# Editing an antibody Fv against an anti-sigma factor antagonist

The target is an anti-sigma factor antagonist from Candidatus Cloacimonadota, possibly one domain of it: MDLDFKKDNDIGIIKISGRLVVSNAREFKENINKYIEQSRFLVLDLTDMDYIDSLGLGSLINCYKSITENDGDLYIAGLQSKPKTLFQITKAYLIFSIFDNVEEAIASLKQKIFSAVSQS

The starting Fv, with each chain numbered sequentially from its first residue: VH: QVQLQESGPGLVKPSETLSLTCTVSGGSISGSLWSWIRQPPGKGLEWIGYILVNGIPAYNPSLKSRVTISVDTAKNQFSLNLNSVTAADTAVYYCARGPAVTKTSTGENEVEAVWGQGTPVTVSS VL: DIVMTQSPLSLPVTPGEPASMSCRSSQSVVNRFGFDLLDWYLQKPGQSPQLLIYLASKRASGVSDRFSGSGSGTNFTLKISRVEAEDVGVYYCMQDGTEPYTFGPGTKVDIK

The predicted pose of the binder on its target:
């Protein structure tokens, strides 16, 4: 599993490459906590994540909970066929906002941030 | 292995609140849908609703005004409250975890759904 | 609400022979990701329902390869290639693509 982090203004983009599974789920959680401190609005780029197990999914859900408890949000992009099947089986798409690609996820999240500022 | 067990009163008076608890053992409440389903005597299955681990529920519109589902992750439990019951609410009540991937140590996904044994509830004067 | 129908409602079977039953939904159960969100459950006498088939055609853990699911959209079939005595019970299809989630009325399988 490889993680890459970059920012686009107020949005942190985390690329996960390879497999997110029980054997690396704790390492993922520790790294993600550092990125959450840098941005409350995240896009997970899963374009190169080719596998995820149930404990790996649990790590994503915990990340989502941490962010939303701090008035942030987390969007998912680029879900591949095997991870997509897990999301269908577990109904994880009821938790996450899922987009075909990173550009759509960023655009949608920027619009959400703008709308929240305009209404508060 | 994850196991679910319903608990609560078997007899409830009309107009009162039915309260049931599902205790989860052999695993934690994480991911997946945590659901309540009921089956009236000699009849089919009716979906009541679910709760996600982040506390967001969904309810059958036929029951929505009377039902609340909640989760207590510290106790590893989720609960059903059904207000203002009538004889029509007499059923066996099941708690369930929807289909989920359970074991991947061999590289193969195992998918199962887990249901409690069911608890009969009678609504009677 | 998506209405689920099943036929036949009663299916007498002879051990060793094949059996087939159908499920039909009033609307497509395909979600935006292209999956048919249709499950099959077996409720044996006196027991809780158990998952047999998920995503229309995939067998759940521990389910015999005598069971197969097929179909898409609104029309689905469950087949038992060779019926055994332990297969008696009520078979429910369920859609979980659109809330409220709904079950069919069941197909009761009994030995002749």
């Amino acid at each position: 599993m490889d993680l890459d982090f970059k920012k686009d203004n107020d949005i942190g983009i985390i690329k996960i490459s390879g497999r997110l599974v029980v054997s690396n789920a704790r390492e993922f959680k520790e790294n993600i906590n550092k990125y959450i401190e840098q941005s409350r609005f995240l896009v997970l780029d899963l374009t190169d994540m080719d596998y995820i197990d149930s404990l790996g999914l649990g790590s994503l859900i915990n990340c989502y909970k941490s962010i939303t408890e701090n008035d942030g949000d987390l969007y998912i992009a680029g879900l591949q066929s095997k991870p997509k099947t897990l999301f269908q089986i577990t109904k994880a798409y009821l938790i996450f906002s899922i987009f075909d690609n990173v550009e759509e996820a960023i655009a949608s999240l920027k619009q959400k941030i703008f709308s929240a500022v305009s209404q508060s | 292995q994850v196991q679910l067990q319903e608990s609560g009163p078997g007899l409830v008076k009309p107009s009162e609140t039915l309260s049931l608890t599902c205790t989860v053992s052999g695993g934690s409440i994480s991911g997946s849908l945590w659901s309540w389903i009921r089956q009236p005597p000699g009849k089919g299955l009716e979906w009541i609703g679910y709760i996600l681990v982040n506390g967001i529920p969904a309810y059958n519109p036929s029951l929505k005004s009377r039902v609340t589902i909640s989760v207590d992750t510290a106790k590893n439990q989720f609960s059903l409250n059904l207000n203002s019951v009538t004889a029509a609410d007499t059923a066996v009540y099941y708690c369930a975890r929807g289909p989920a991937v359970t074991k991947t140590s061999t590289g193969e996904n195992e998918v199962e759904a887990v249901w409690g044994q069911g608890t009969p509830v009678t609504v009677s004067s | 609400d998506i209405v689920m129908t099943q036929s036949p409602l009663s299916l007498p079977v002879t051990p060793g022979e094949p059996a087939s039953m159908s499920c039909r939904s009033s609307q497509s159960v395909v979600n935006r990701f292209g999956f048919d969100l249709l499950d099959w459950y077996l409720q044996k006498p006196g027991q809780s329902p158990q998952l047999l088939i998920y995503l229309a055609s995939k067998r759940a853990s521990g389910v015999s390869d005598r069971f197969s699911g097929s179909g898409s959209g609104t029309n689905f079939t469950l087949k038992i290639s060779r019926v055994e005595a332990e297969d008696v019970g009520v078979y429910y299809c369920m859609q979980d693509g659109t809330e409220p989630y709904t079950f069919g009325p069941g197909t009761k399988v009994d030995i002749k």

Every structure and every outcome below was computed, not measured in a laboratory.

## V to Q at position 101 of VH

This edit, in CDR-H3, was predicted to stabilize the complex, and the variant became the current lead. Both V101 and Q101 made a backbone hydrogen bond to target S54 and lay against target L86. The contacts therefore don't explain the gain, though a polar side chain was evidently tolerated here in the model.

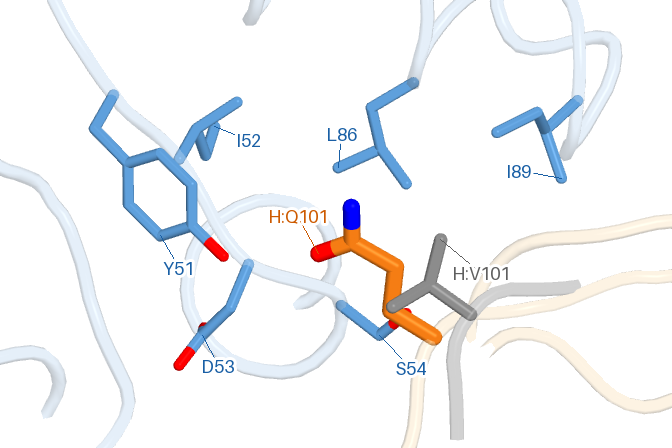
VH V to Q at position 101, with the old side chain in gray, the new one in orange and target residues in blue, including Y51, S54 and L86. These views use one predicted model apiece and draw its polar contacts as dashes; the discussion ignores those that don't recur across predictions.

## V to L at position 29 of VL

The variant ranked lower than the current lead, which stayed as it was. Position 29, in CDR-L1, had no steady contact with the target before or after. Nearby, VL F33 exchanged its packing on target Q88 for packing on K84. The larger side chain may have disturbed the loop indirectly, but the contacts don't settle it.

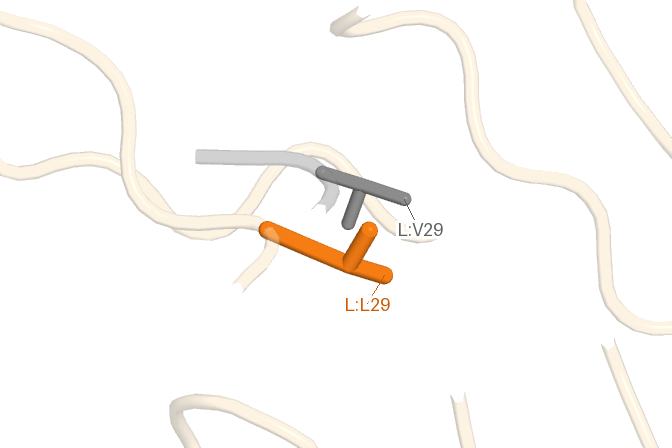
VL V to L at position 29, with no target residue close enough to be drawn.

## P to I at position 99 of VH, with N to W at 31, F to L at 33 and D to N at 96 of VL

Together these edits were predicted to destabilize the complex by a large margin, so none was carried forward. In VL, N31 had a hydrogen bond to target Q88, while W31 lay against T90. F33 had covered Q88, Y93 and I98; L33 reached I61 instead. D96 had a salt bridge with K91, which the neutral N96 could not form, though it kept packing there and added a backbone hydrogen bond. In VH, I99 gained a backbone hydrogen bond to Y93 and packing on L94.

The pose shifted, and VH Y50 and L52 lost L94. Losing the charge pair with K91 may have hurt, but four edits at once leave the blame unassigned.

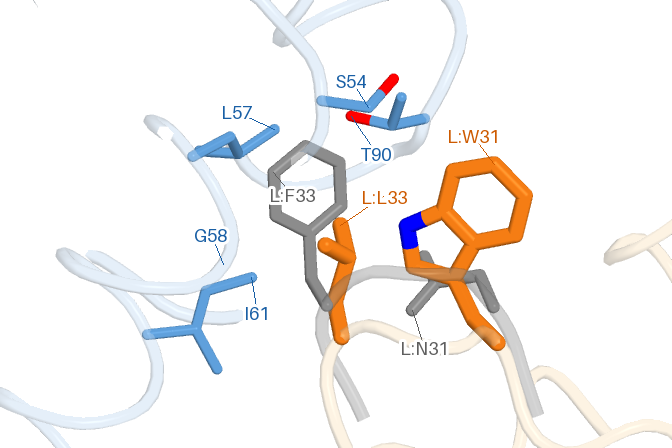
VL F to L at position 33 and N to W at position 31, with target residues including L57, I61 and T90.

## A to S at position 100 and Q to R at 101 of VH, with F to R at 35 and Y to F at 54 of VL

This variant also ranked far lower than the current lead. The model gave no trustworthy placement for it, so the new contacts can't be read. Before the edits, VH Q101 met target S54 and L86, VL F35 covered K84, T85 and Q88, and VL Y54 rested on I89. One plausible problem was R35, which put a positive charge where F35 had met K84, but no single edit can be singled out.

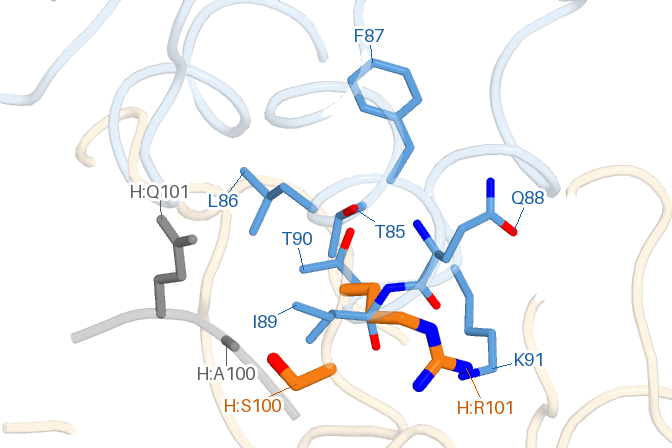
VH Q to R at position 101 and A to S at position 100, with target residues including L86, I89 and T90.

## L to S at position 33 of VH

The variant was predicted to bind worse, and the lead kept its leucine. L33, in CDR-H1, had packed against target K91, probably along the aliphatic part of that lysine. S33 made only slight contact with K91 and Y93, and the whole pose changed. The small polar side chain probably offered too little nonpolar surface.

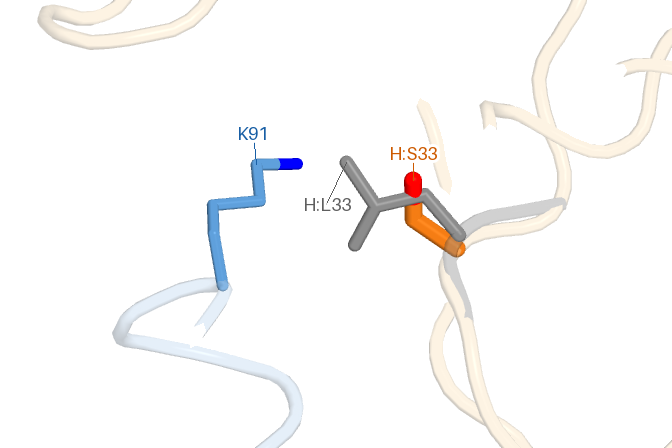
VH L to S at position 33, with target residue K91.

## V to T at position 111 of VH

This edit was predicted to destabilize the complex, and it was dropped. V111, in CDR-H3, had packed against target I89; T111 merely grazed L94. The pose shifted, and VH Y50 and L52 both lost their packing on L94. Threonine is close to valine in size, so its added polarity beside a greasy patch is a likely cause.

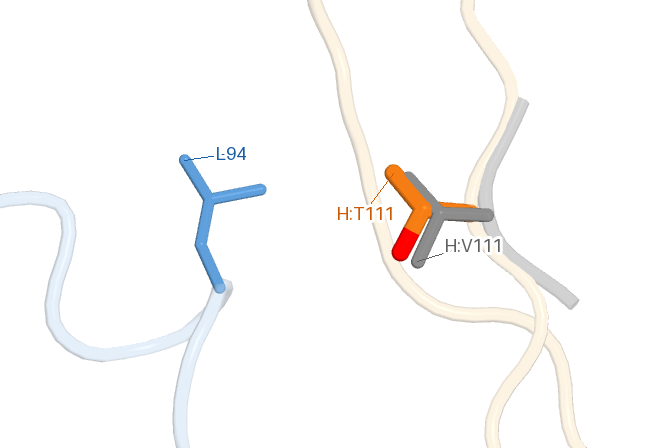
VH V to T at position 111, with target residue L94.

## L to W at position 37 of VL

The variant ranked lower, and the current lead was unchanged. On contacts alone that is surprising. L37, in CDR-L1, had only brushed target K91 and Y93, whereas W37 formed a hydrogen bond to Q88 and packed on Q88, I89 and K91. VL F35 lost T85 in the process. The bulky ring may have cost more in fit than its contacts returned, but the model doesn't show this directly.

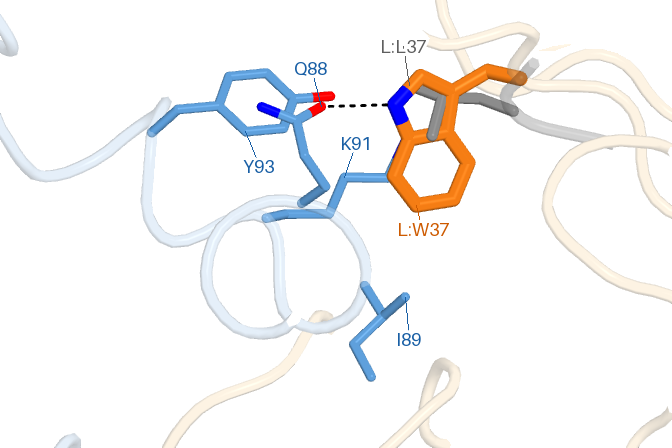
VL L to W at position 37, with target residues Q88, I89, K91 and Y93.

## S to R at position 32 of VH

This variant was predicted to bind worse than the current lead, which kept S32. That serine, in CDR-H1, had touched target T90 only lightly. R32 made an equally slight contact, with Q88, in a different pose. A long, charged side chain was probably hard to accommodate here without a firm partner.

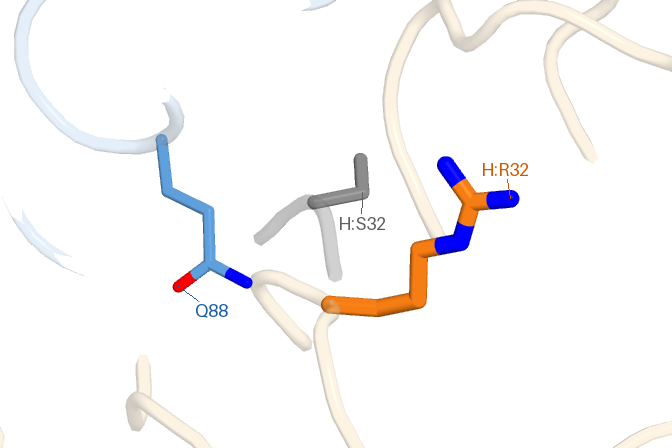
VH S to R at position 32, with target residue Q88.

## F to H at position 35 of VL

This edit left the ranking about where it was, and the lead kept its phenylalanine. F35 had packed on target K84, T85 and Q88. H35 held on to Q88, adding a hydrogen bond to it, but gave up the other two, while neighboring VL F33 picked up K84. Polar and nonpolar contacts seem to have roughly balanced.

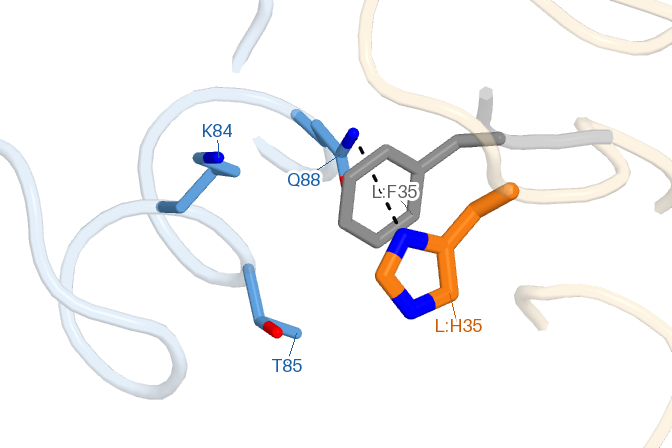
VL F to H at position 35, with target residues K84, T85 and Q88.

## A to T at position 100 of VH

The variant ranked higher and became the current lead, now carrying both Q101 and T100 in VH. A100, in CDR-H3, had made slight contact with target I89 and T90. T100 kept those and also reached S54, again lightly. Its slightly larger side chain may have filled the space better, although such a small change in contacts is thin evidence.

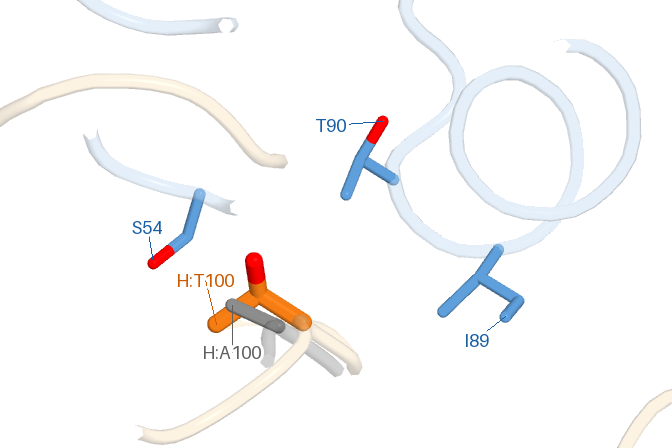
VH A to T at position 100, with target residues S54, I89 and T90.

## Q to F at position 101 of VH

This edit was predicted to destabilize the complex, so Q101 remained. F101 kept the backbone hydrogen bonding with target S54 and the packing on L86, and spread onto Y51, D53, K82 and T85. Meanwhile, VH Y50 and L52 lost L94. Putting an aromatic ring among polar and charged neighbors may have been a poor trade despite the larger contact area.

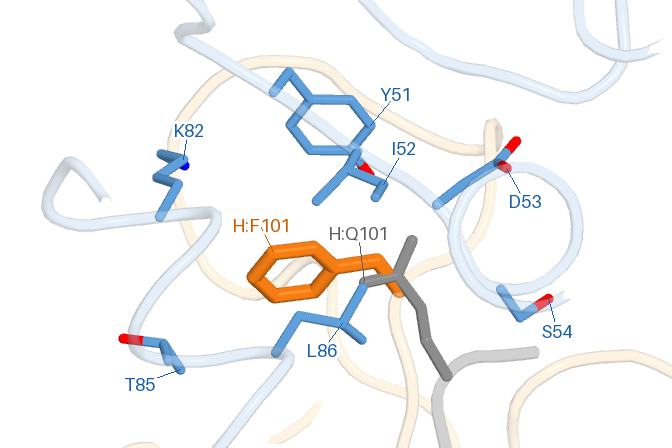
VH Q to F at position 101, with target residues including Y51, D53, K82 and L86.

## F to D at position 33 of VL

The variant ranked lower, and the lead retained F33. This CDR-L1 phenylalanine had packed on target Q88, Y93 and I98. D33 formed a hydrogen bond to Q88 and sat against K84, but lost Y93 and I98. A favorable charge near K84 apparently didn't repay the missing nonpolar surface.

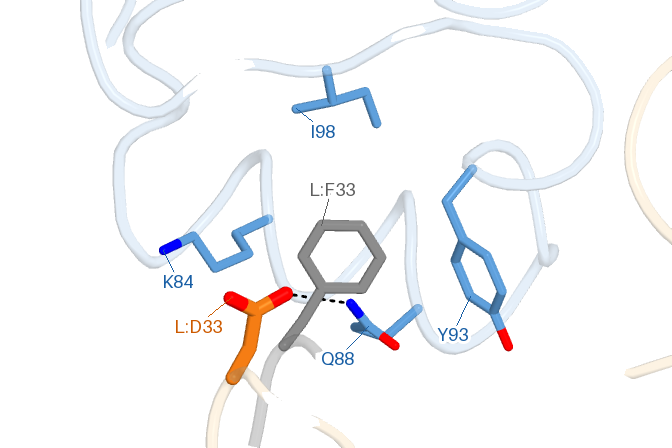
VL F to D at position 33, with target residues K84, Q88, Y93 and I98.

## G to A at position 31, V to I at 53, K to L at 103 and N to D at 109 of VH

Together these edits were predicted to stabilize the complex, and all four joined Q101 and T100 in the current lead. A31 packed on target L57 and I61, where G31 had only grazed I61. I53 still made just light contact, now with I61 and I95. L103 settled against Y51, while K103 had merely touched V22. D109 gained a hydrogen bond to Y51 and a salt bridge with K82.

The new charge pair with K82 is an appealing explanation, but the edits were never separated, so the credit is shared.

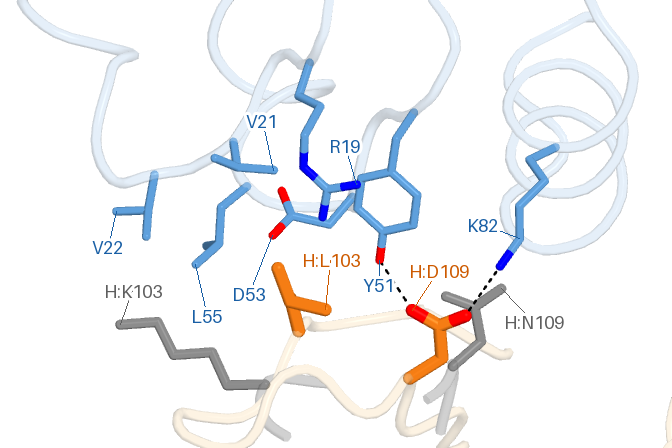
VH K to L at position 103 and N to D at position 109, with target residues including V22, Y51 and K82.

## R to N at position 32 of VL

This variant was predicted to bind worse, and R32 stayed. The arginine, in CDR-L1, had made light contact with target Y93 and I98; N32 made no steady contact at all. VL F33 also moved its packing from Y93 to K84. The shorter side chain probably couldn't reach the target.

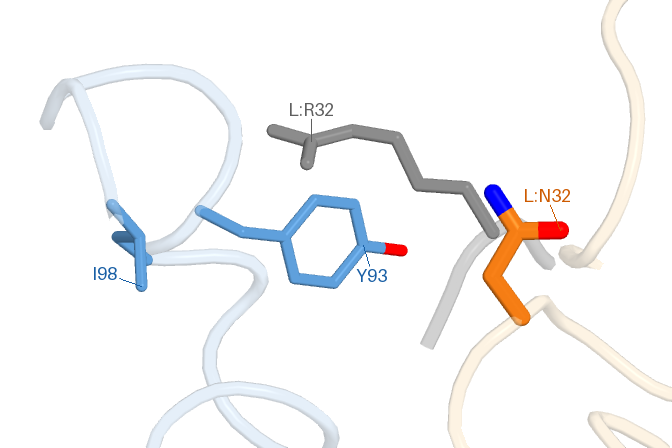
VL R to N at position 32, with target residues Y93 and I98.

## P to S at position 99, T to A at 100, Q to G at 101 and L to K at 103 of VH

The variant ranked far lower, and the lead kept all four original residues. S99 packed on target I89, a small gain, and A100 touched the same residues as T100. G101 kept a backbone hydrogen bond to S54 but lost Y51 and L86. K103 only skimmed Y51 and D53, and the salt bridge from VH D109 to K82 disappeared. Removing so much side chain from CDR-H3 probably weakened its grip, though the edits can't be ranked among themselves.

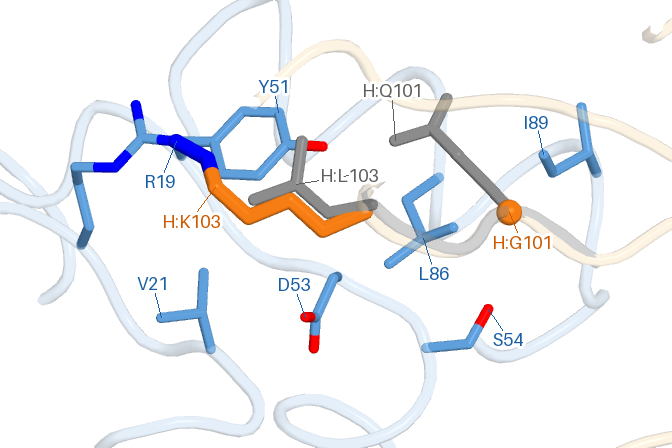
VH Q to G at position 101 and L to K at position 103, with target residues including Y51, D53, S54 and L86.

## N to Y at position 31, F to L at 33, L to I at 55 and D to E at 96 of VL

This combination was predicted to destabilize the complex strongly, and none of it was kept. Y31 lost the hydrogen bond to target Q88 and packed on Y93. L33 held Q88 and Y93 and added K84, but lost I98. I55 made only slight contacts, as L55 had. E96 preserved the salt bridge with K91. Elsewhere, VH A31 lost I61, VH Y50 lost L94 and VL Y54 lost I89. With the charge pair intact, the loss of nonpolar packing is the likelier problem, but its source among the edits is unclear.

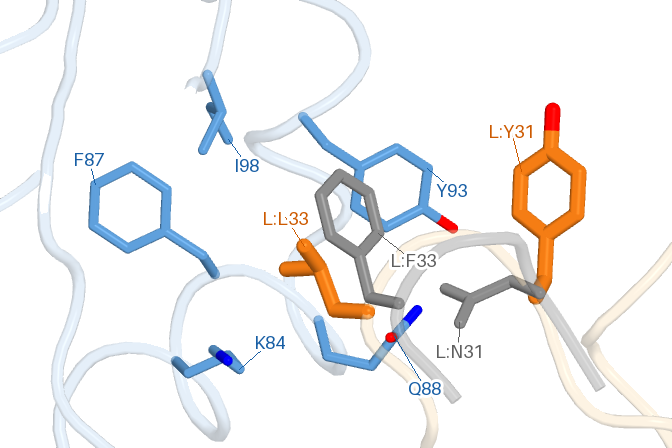
VL F to L at position 33 and N to Y at position 31, with target residues including K84, Q88, Y93 and I98.

## Y to K at position 54 of VL

The variant ranked far lower than the current lead, which kept Y54. That framework tyrosine had packed on target I89. With K54 the model gave no reliable placement, so there are no new contacts to compare. A charged lysine is a poor substitute for an aromatic ring against isoleucine, which probably explains much of the loss.

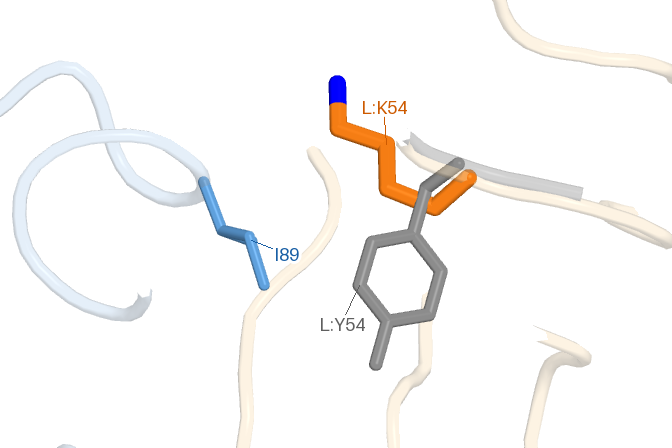
VL Y to K at position 54, with target residue I89.

## The best design

The last lead was the best overall, and was predicted to bind far better than the start. It carries six edits, all in VH: A31, I53, T100, Q101, L103 and D109.

The final Fv: VH: QVQLQESGPGLVKPSETLSLTCTVSGGSISASLWSWIRQPPGKGLEWIGYILINGIPAYNPSLKSRVTISVDTAKNQFSLNLNSVTAADTAVYYCARGPTQTLTSTGEDEVEAVWGQGTPVTVSS VL: DIVMTQSPLSLPVTPGEPASMSCRSSQSVVNRFGFDLLDWYLQKPGQSPQLLIYLASKRASGVSDRFSGSGSGTNFTLKISRVEAEDVGVYYCMQDGTEPYTFGPGTKVDIK

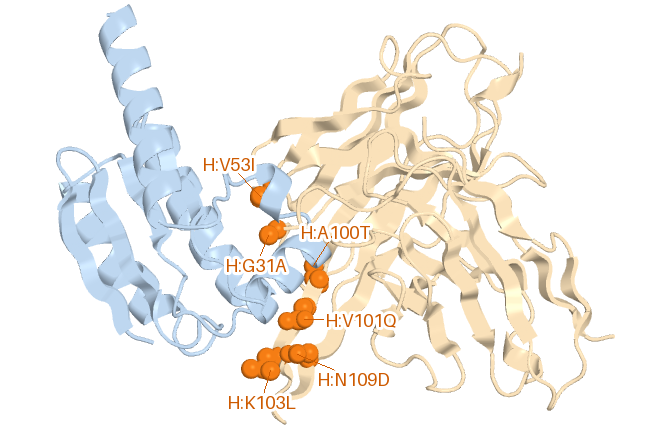
The whole final complex, with the target in pale blue, the binder in pale orange and the side chains that differ from the start as orange spheres.

## What this target wants from a binder

The predictions favor a nonpolar core ringed by a few well-placed polar and charged contacts. In VH, L33 against target K91 and V111 against I89 should stay nonpolar, since a polar replacement ranked lower at each. Y50 and L52, never edited, packed on L94, and several lower-ranked variants lost that contact. In VL, Y54 should stay aromatic, and lysine should be avoided there. F33 is best kept, as aspartate ranked lower alone and leucine appeared only in failing combinations. Position 35 is more forgiving: histidine did about as well as phenylalanine.

Around that core, the predictions favor glutamine at VH 101 over valine or phenylalanine, and threonine over alanine at VH 100. An acid at VH 109 can pair with target K82, and one at VL 96 with K91, though neither was tested alone. VL N31, with its hydrogen bond to Q88, looks worth keeping, with the same caution.

Finally, more contact did not reliably mean a better prediction. Large aromatic rings at VH 101 and VL 37 gained contacts and still ranked lower.